# Designing a minibinder for a Treponema glutaredoxin domain

The target is a glutaredoxin domain-containing protein from Treponema, and the sequence used here may represent just one domain.

Target sequence: MLNVYGSKMCPDCIELEKAFAAEGVAYEYHDITGNLKELKAFLALRDSNEKFAKAKEKGLIGIPIVQTEDGSLTFKWQEFLKTPPQKAECSDGVCGVPQK

The starting design is a helical minibinder of 93 residues: GNLSEEERRMITFMLSLREEMFDLLKELAEEKGEKSPSLIEELEELEDLVDEAIYNAVKYYRSNEEKLSEYYQKALQAYFKFYDLYRKIKREN

Here is the predicted structure of the unmutated complex.
């Protein structure tokens, strides 16, 4: 079971959910802006994983991020699709809640 | 009541973030030990940014719903900068 951390207000997170639903990719969604309990769970994950170091340096939140069953984290959610979007690249600004 | 349920949730969540920032700053103030005045001042400035975002969201939601999303994003970003700075201060104490 994949665990996706994101926000329903984040365009990249919305794109992820549309793509996963279209291909029937099984996942559990954790909306970090749905309530404080989910936010605090995400912060704990973010505090304990070096995967977020680059996002923190850039002032980014670090969503969407996918956690696999073995606990591994990746920002490259497109890799779970059978037909990844052609222009789907995880740029530094797109992997978190981006701000210009 | 012209707020959609989603808009009401967004404003409520921004208020929850602000309350959390108050609690974290209060915790730092109650801890023994020296804390950098300039870092505390930065935390307080980030609180002000969230307050400004909430104020503008409430003031302008009726005139342009795109502004609510903009202020929501500003509040969320300020909160995460606040949290990362709070964690830095905690590590140094």
């Amino acid at each position: 079971m994949l665990n996706v951390y994101g926000s329903k207000m984040c365009p990249d997170c919305i794109e992820l959910e549309k793509a996963f639903a279209a291909e029937g990719v099984a996942y559990e969604y954790h909306d970090i802006t749905g309530n404080l309990k989910e936010l605090k769970a995400f912060l704990a994950l973010r505090d304990s994983n070096e995967k977020f170091a680059k996002a923190k340096e850039k002032g980014l939140i670090g969503i969407p991020i996918v956690q696999t069953e073995d606990g591994s984290l990746t920002f490259k959610w497109q890799e779970f699709l059978k037909t990844p979007p052609q222009k789907a690249e995880c740029s530094d600004g797109v992997c978190g809640v981006p701000q210009k | 009541g012209n707020l959609s349920e989603e808009e009401r949730r967004m404003i409520t969540f921004m208020l929850s973030l602000r309350e959390e920032m108050f609690d974290l700053l209060k915790e730092l103030a109650e801890e023994k030990g020296e804390k950098s005045p300039s870092l505390i001042e930065e935390l307080e400035e980030l609180e002000d940014l969230v307050d400004e975002a909430i104020y503008n969201a409430v003031k302008y939601y009726r005139s342009n719903e795109e502004k609510l999303s903009e202020y929501y994003q500003k509040a969320l970003q300020a909160y995460f900068k606040f949290y990362d700075l709070y964690r830095k201060i905690k590590r140094e104490n």

The site combines a helical surface of the target, including L36, L39, K40, F42, L43, R46 and D47, with loops carrying M9, I32 to N35 and I61. The binder meets it with helices 1 and 3. Every structure and binding outcome here is computed, and none has been measured.

Each design makes replacements in the incumbent, the best binder so far, and is compared with it.

## The hydrophobic patch and its surroundings

In design 1, the binder is altered by F13->E, and its predicted grip on the target is greatly loosened. In helix 1, F13 lies against the target's T33, N35 and L39, whereas the glutamate variant yields no reliable pose. A charged side chain is probably a poor substitute for a ring that covers a leucine.

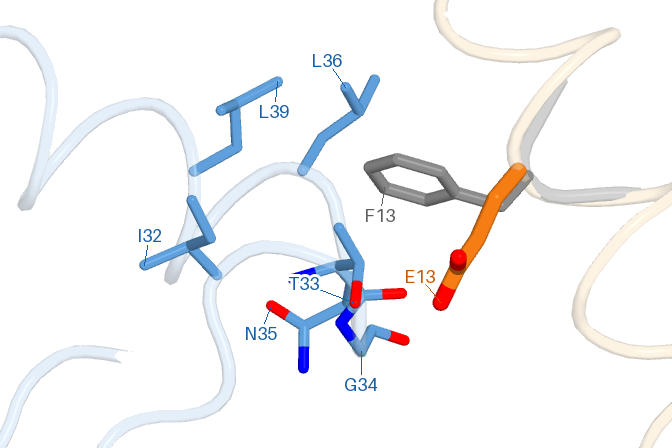
F13->E, laid onto the earlier pose near target T33, N35 and L39, with the old side chain gray, the new one orange and target residues blue. The close-ups each come from a single predicted structure, whose polar contacts are dashed; the text counts only contacts that most of the models share.

Introducing F80->V in design 2 decreases predicted affinity. From helix 3, F80 spans the target's L39, F42, L43, R46 and I61, but valine reaches only L43. Contacts shift elsewhere, including a new salt bridge from binder R91 to target D47, yet apparently cannot make up for the uncovered patch.

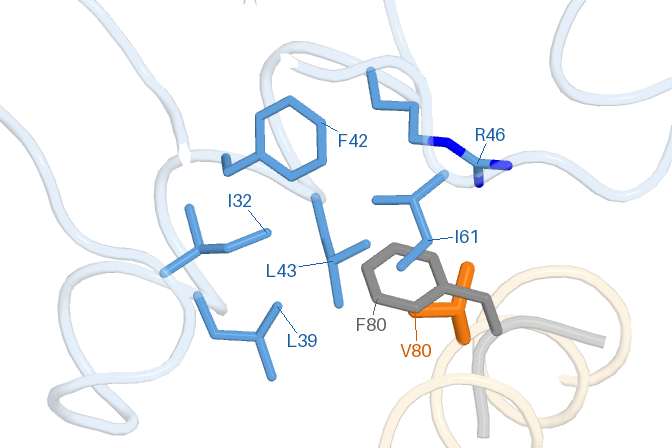
F80->V beside target L39, F42, L43, R46 and I61.

Design 3, D48->A + E65->Q + Q77->L, has a computed affinity similar to the incumbent's. Binder positions 48 and 65 make no lasting target contact before or after. Position 77 trades contact with the target's Q99 for a graze against G59. The starting design remains the incumbent.

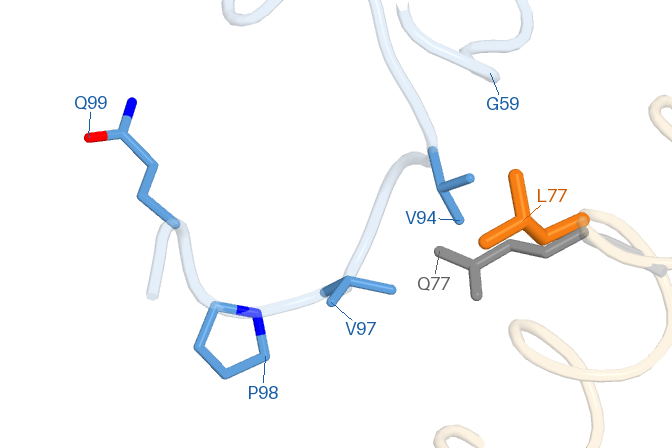
Q77->L with target G59 and Q99.

## Polar contacts at T33, R46 and D47

For design 4, Y72->F + D84->E + R87->Q, the model expects binding to fall sharply. In the incumbent's helix 3, Y72 rests on the target's M9 and T33 and hydrogen-bonds to T33, while D84 and R87 form salt bridges with target R46 and D47, respectively. The replacements remove a hydroxyl, lengthen an acid and neutralize a positive charge. No dependable complex emerges, and their effects cannot be separated.

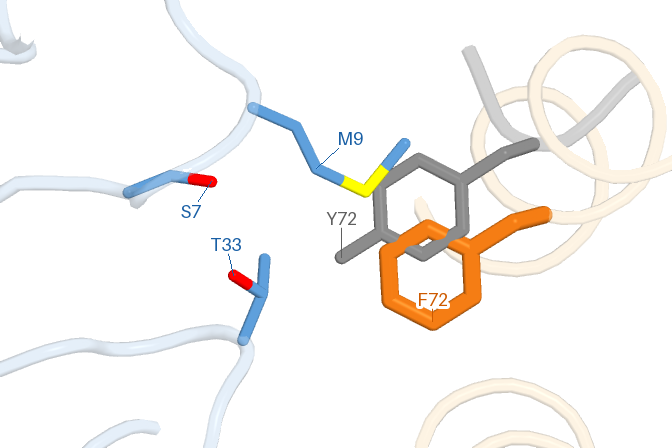
Y72->F near target S7, M9 and T33.

Design 5 alters the binder by L17->F + Y83->F + D84->E, greatly weakening its modelled grip. L17 only brushes the target's L39, while Y83 lies against target L43 and D47 and hydrogen-bonds to D47. Phenylalanine cannot make that bond, but with the variant's placement uncertain, added bulk at 17 or the longer acid at 84 could equally be responsible.

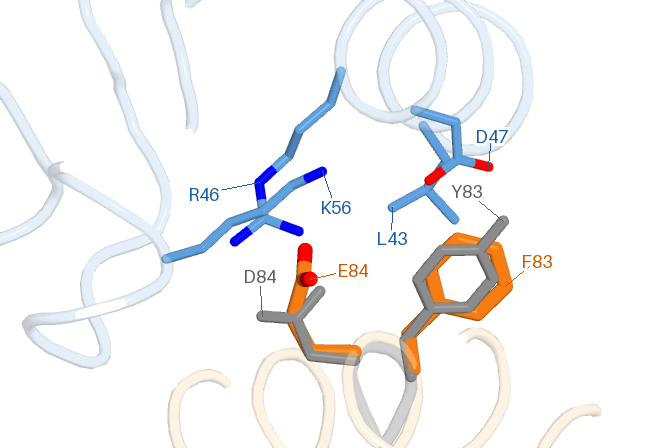
Y83->F + D84->E, laid onto the earlier pose near target L43, R46 and D47.

## The loops around M9 and T33

Introducing F13->H in design 6 greatly decreases predicted affinity and leaves the binding mode unresolved. Histidine retains an aromatic ring but is smaller and more polar. Together with the glutamate result, this suggests that the surface at target T33, N35 and L39 prefers a nonpolar partner.

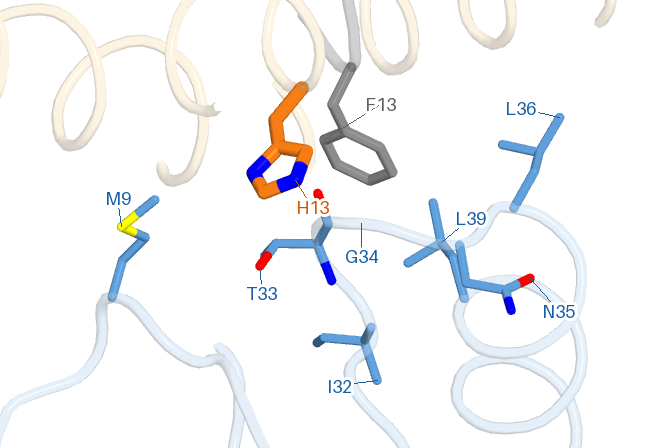
F13->H beside target T33, G34, N35 and L39.

Design 7, E6->K + Y72->L + D84->E, has a far lower computed affinity and no trustworthy pose. It reverses the charge of binder E6, which touches the target's M9, and removes the ring and hydroxyl of Y72. D84->E recurs in designs 4, 5 and 7, so it is suspect, but none of them tests it alone.

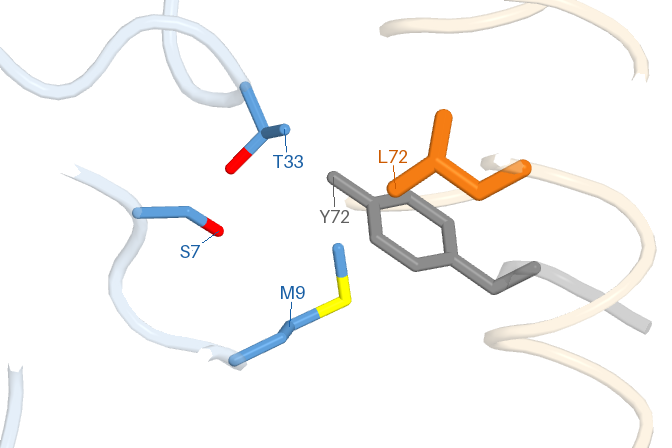
Y72->L near target M9 and T33.

## Helix 3 between T33 and D47

For design 8, L76->V, the model expects binding to rise. Leucine touches the target's T33 and I61, while the shorter valine keeps T33. Binder Y72 gains a hydrogen bond to the backbone of T33, although binder S16 loses its close contact with target L36. A smaller side chain may let helix 3 settle better against the loop. This design becomes the incumbent.

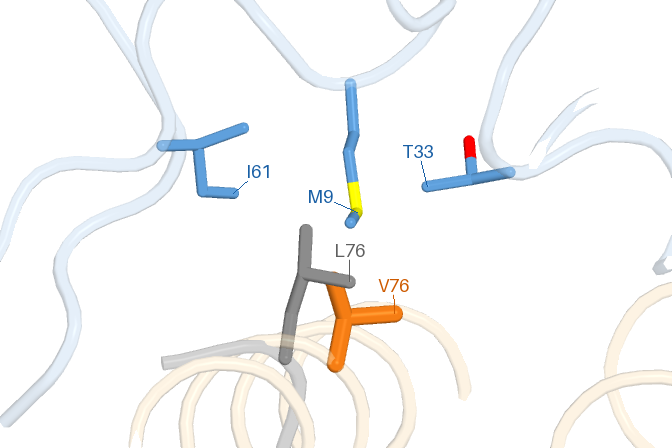
L76->V with target M9, T33 and I61.

In design 9, the binder is altered by S16->D + Q77->L + Y83->H, and its predicted grip is tightened. D16 rests against the target's L36, which serine only grazed. L77 gains a hydrophobic contact with target I61, where glutamine had no steady partner. H83 preserves tyrosine's contacts with target L43 and D47, including the hydrogen bond.

The gain comes even though binder D84 now sits near the like-charged target D47. No replacement can take sole credit, and Q77->L also appeared in the neutral design 3. All three are carried into the new incumbent.

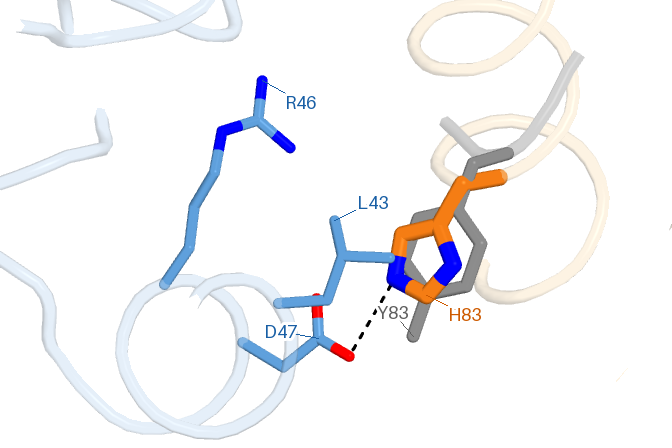
Y83->H beside target L43, R46 and D47.

## The T33 loop and the neighboring patch

Introducing Y72->K + F80->V + K81->R in design 10 decreases predicted affinity. K72 keeps the hydrogen bond to the backbone of target T33 but loses the one to its side chain. V80 retains target L43 and I61 while giving up I32, L39, F42 and R46. R81, at a previously unengaged position, hydrogen-bonds to the backbone of target G59, evidently too little to offset the losses.

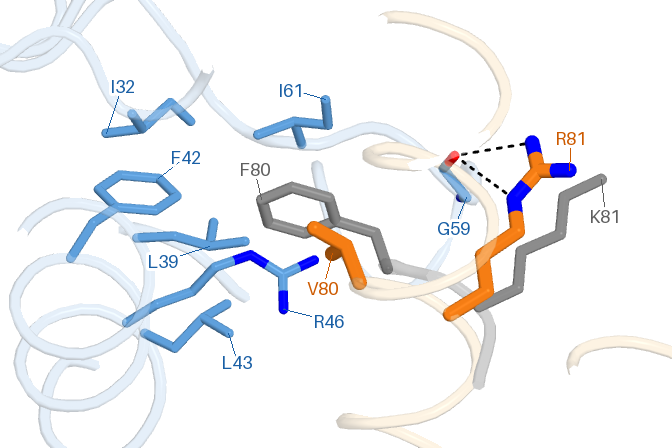
F80->V + K81->R with target L39, F42, L43, G59 and I61.

Design 11, L24->K + Y72->K + V76->F, has a lower computed affinity than the incumbent. Binder position 24 stays out of contact, and F76 touches target M9 and T33, as valine does in the incumbent. K72 still meets M9 but makes no hydrogen bond to T33, and binder R9 loses its bond to the T33 backbone. Weaker anchoring of this loop is a plausible cause.

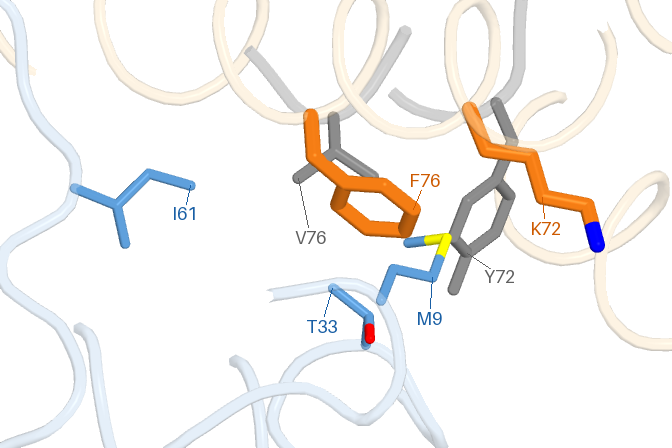
V76->F + Y72->K near target M9, T33 and I61.

For design 12, F80->V alone, the model expects binding to fall steeply. Valine again reaches only the target's L43 and I61, and binder Y72 loses its bond to the T33 side chain. This replacement is now unfavorable in both backgrounds tested, which supports the need for a broad side chain here.

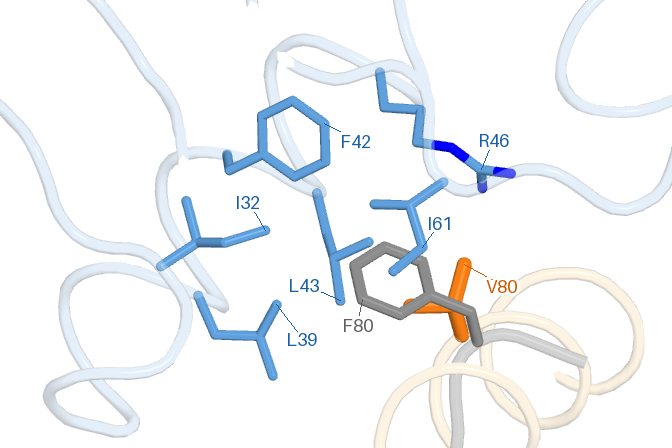
F80->V beside target I32, L39, F42, L43, R46 and I61.

Design 13 alters the binder by F13->A + Q73->M + V76->Y, loosening its modelled grip. F13 covers the target's T33, G34, N35 and L39, whereas alanine touches only G34. M73 keeps glutamine's contact with target M9, while Y76 leaves M9 and hydrogen-bonds to the G34 backbone. Loss of the ring at 13 probably contributes, though it is not isolated.

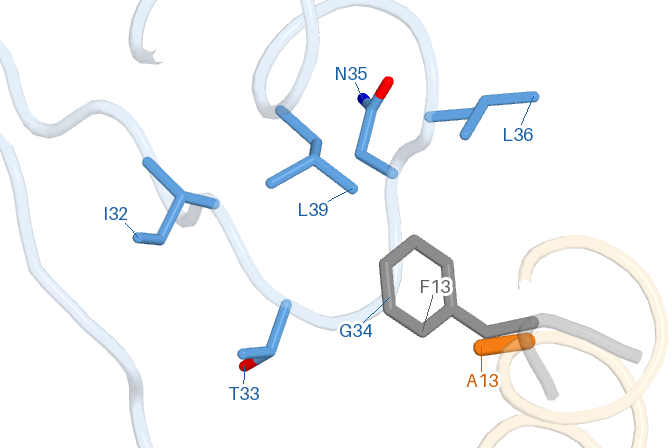
F13->A with target T33, G34, N35 and L39.

Introducing Y72->K alone in design 14 greatly decreases predicted affinity. Lysine touches target M9 and T33 and bonds to the T33 backbone, but the side-chain hydrogen bond disappears. Binder R9 also loses its bond to T33, and binder V76 parts from M9. The rigid tyrosine may help organize this whole corner.

The penalties do not simply add: design 10 contains both Y72->K and F80->V yet suffers less than either alone. Its R81 bond might help, but the contacts do not settle the matter.

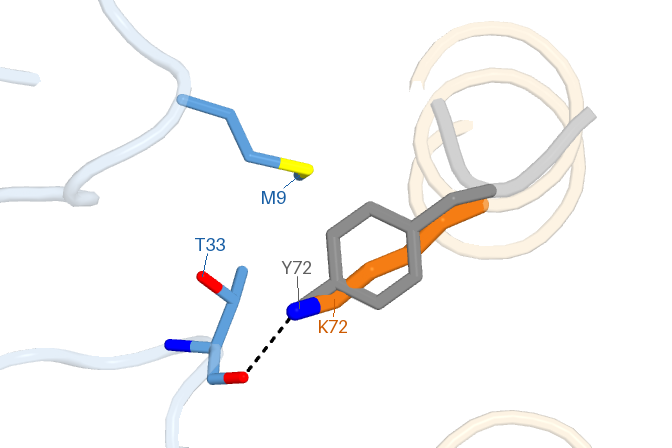
Y72->K beside target M9 and T33.

## The center and rim of the site

Design 15, Q73->Y + F80->L + R87->D, has a far lower computed affinity. Y73 adds target I61 to the existing M9 contact, but L80, like valine, reaches only target L43 and I61. D87 gives up arginine's salt bridge with target D47, as expected when an acid replaces a base. Either loss could account for the decline.

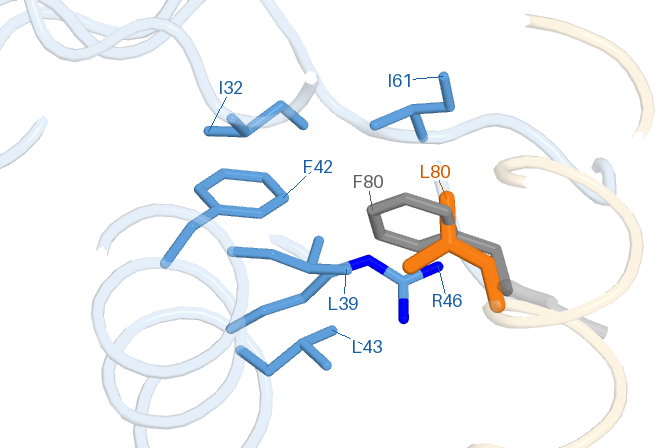
F80->L with target L39, F42, L43, R46 and I61.

For design 16, R9->L, the model expects binding to fall. In helix 1, arginine donates a hydrogen bond to the backbone of target T33. Leucine has no donor in its side chain and makes no persistent contact. With no other contact changing, this bond appears to contribute in its own right.

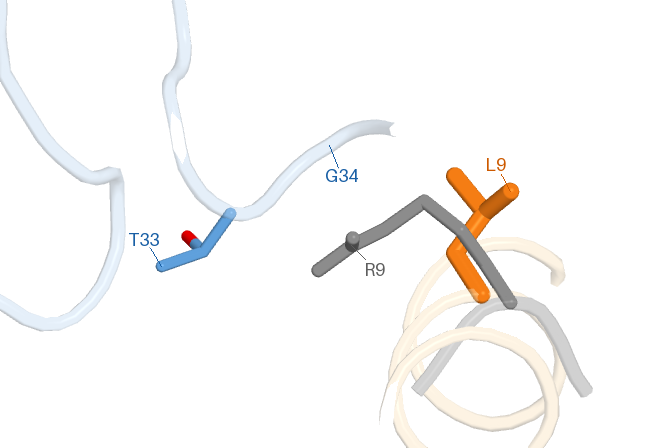
R9->L near target T33 and G34.

In design 17, the binder is altered by D16->Y + V76->I + D84->L, and its predicted grip is greatly loosened. The replacements enlarge the side chains facing target L36 and the M9 and T33 loops, and remove the acid that pairs with target R46. Crowding or the lost salt bridge could be responsible, but no convincing complex is available to distinguish them.

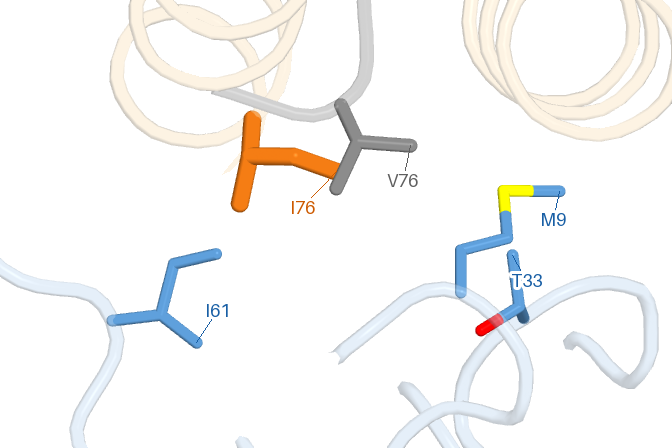
V76->I with target M9, T33 and I61.

Introducing F80->Y in design 18 greatly decreases predicted affinity, and the binder cannot be placed with confidence. Tyrosine adds only a hydroxyl to the ring that sits among target I32, L39, F42, L43, R46 and I61. This largely nonpolar pocket may offer it neither room nor a hydrogen-bonding partner.

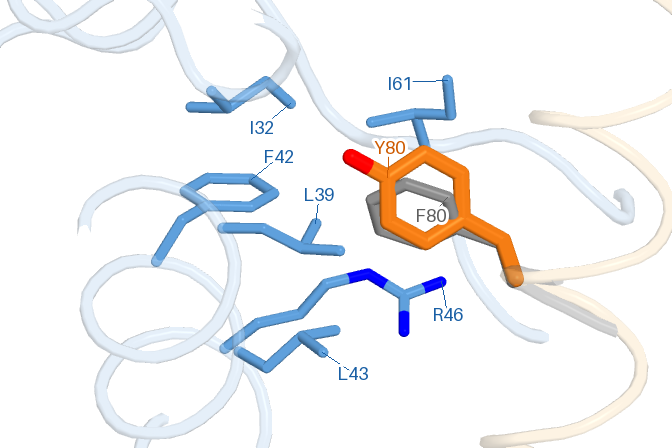
F80->Y, laid onto the earlier pose among target I32, L39, F42, L43, R46 and I61.

## The interface as a whole

The best binder overall is design 9, which carries S16->D + L76->V + Q77->L + Y83->H relative to the start. It is predicted to bind far better than the starting design, with a confidently modelled interface.

Final sequence: GNLSEEERRMITFMLDLREEMFDLLKELAEEKGEKSPSLIEELEELEDLVDEAIYNAVKYYRSNEEKLSEYYQKAVLAYFKFHDLYRKIKREN

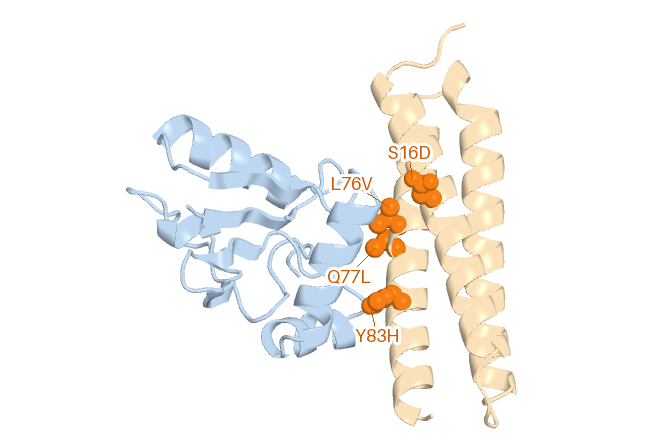
The final complex, with the target pale blue, the binder pale orange and side chains that differ from the start as orange spheres.

The predictions favor phenylalanine at binder position 80, filling the patch around target L39, F42, L43 and I61, and at position 13, covering T33 to N35 and L39. At the target's T33 loop, they favor hydrogen bonds from binder Y72 and R9, with a compact valine at 76. Binder D16, L77 and H83 are favored as a set, meeting target L36, I61 and D47, respectively.

The best model also retains salt bridges from binder E20, D84 and R87 to target K40, R46 and D47, although none is tested in isolation. The predictions argue most clearly against polar side chains at 13, smaller side chains or an added hydroxyl at 80, lysine at 72 and loss of the hydrogen-bond donor at 9.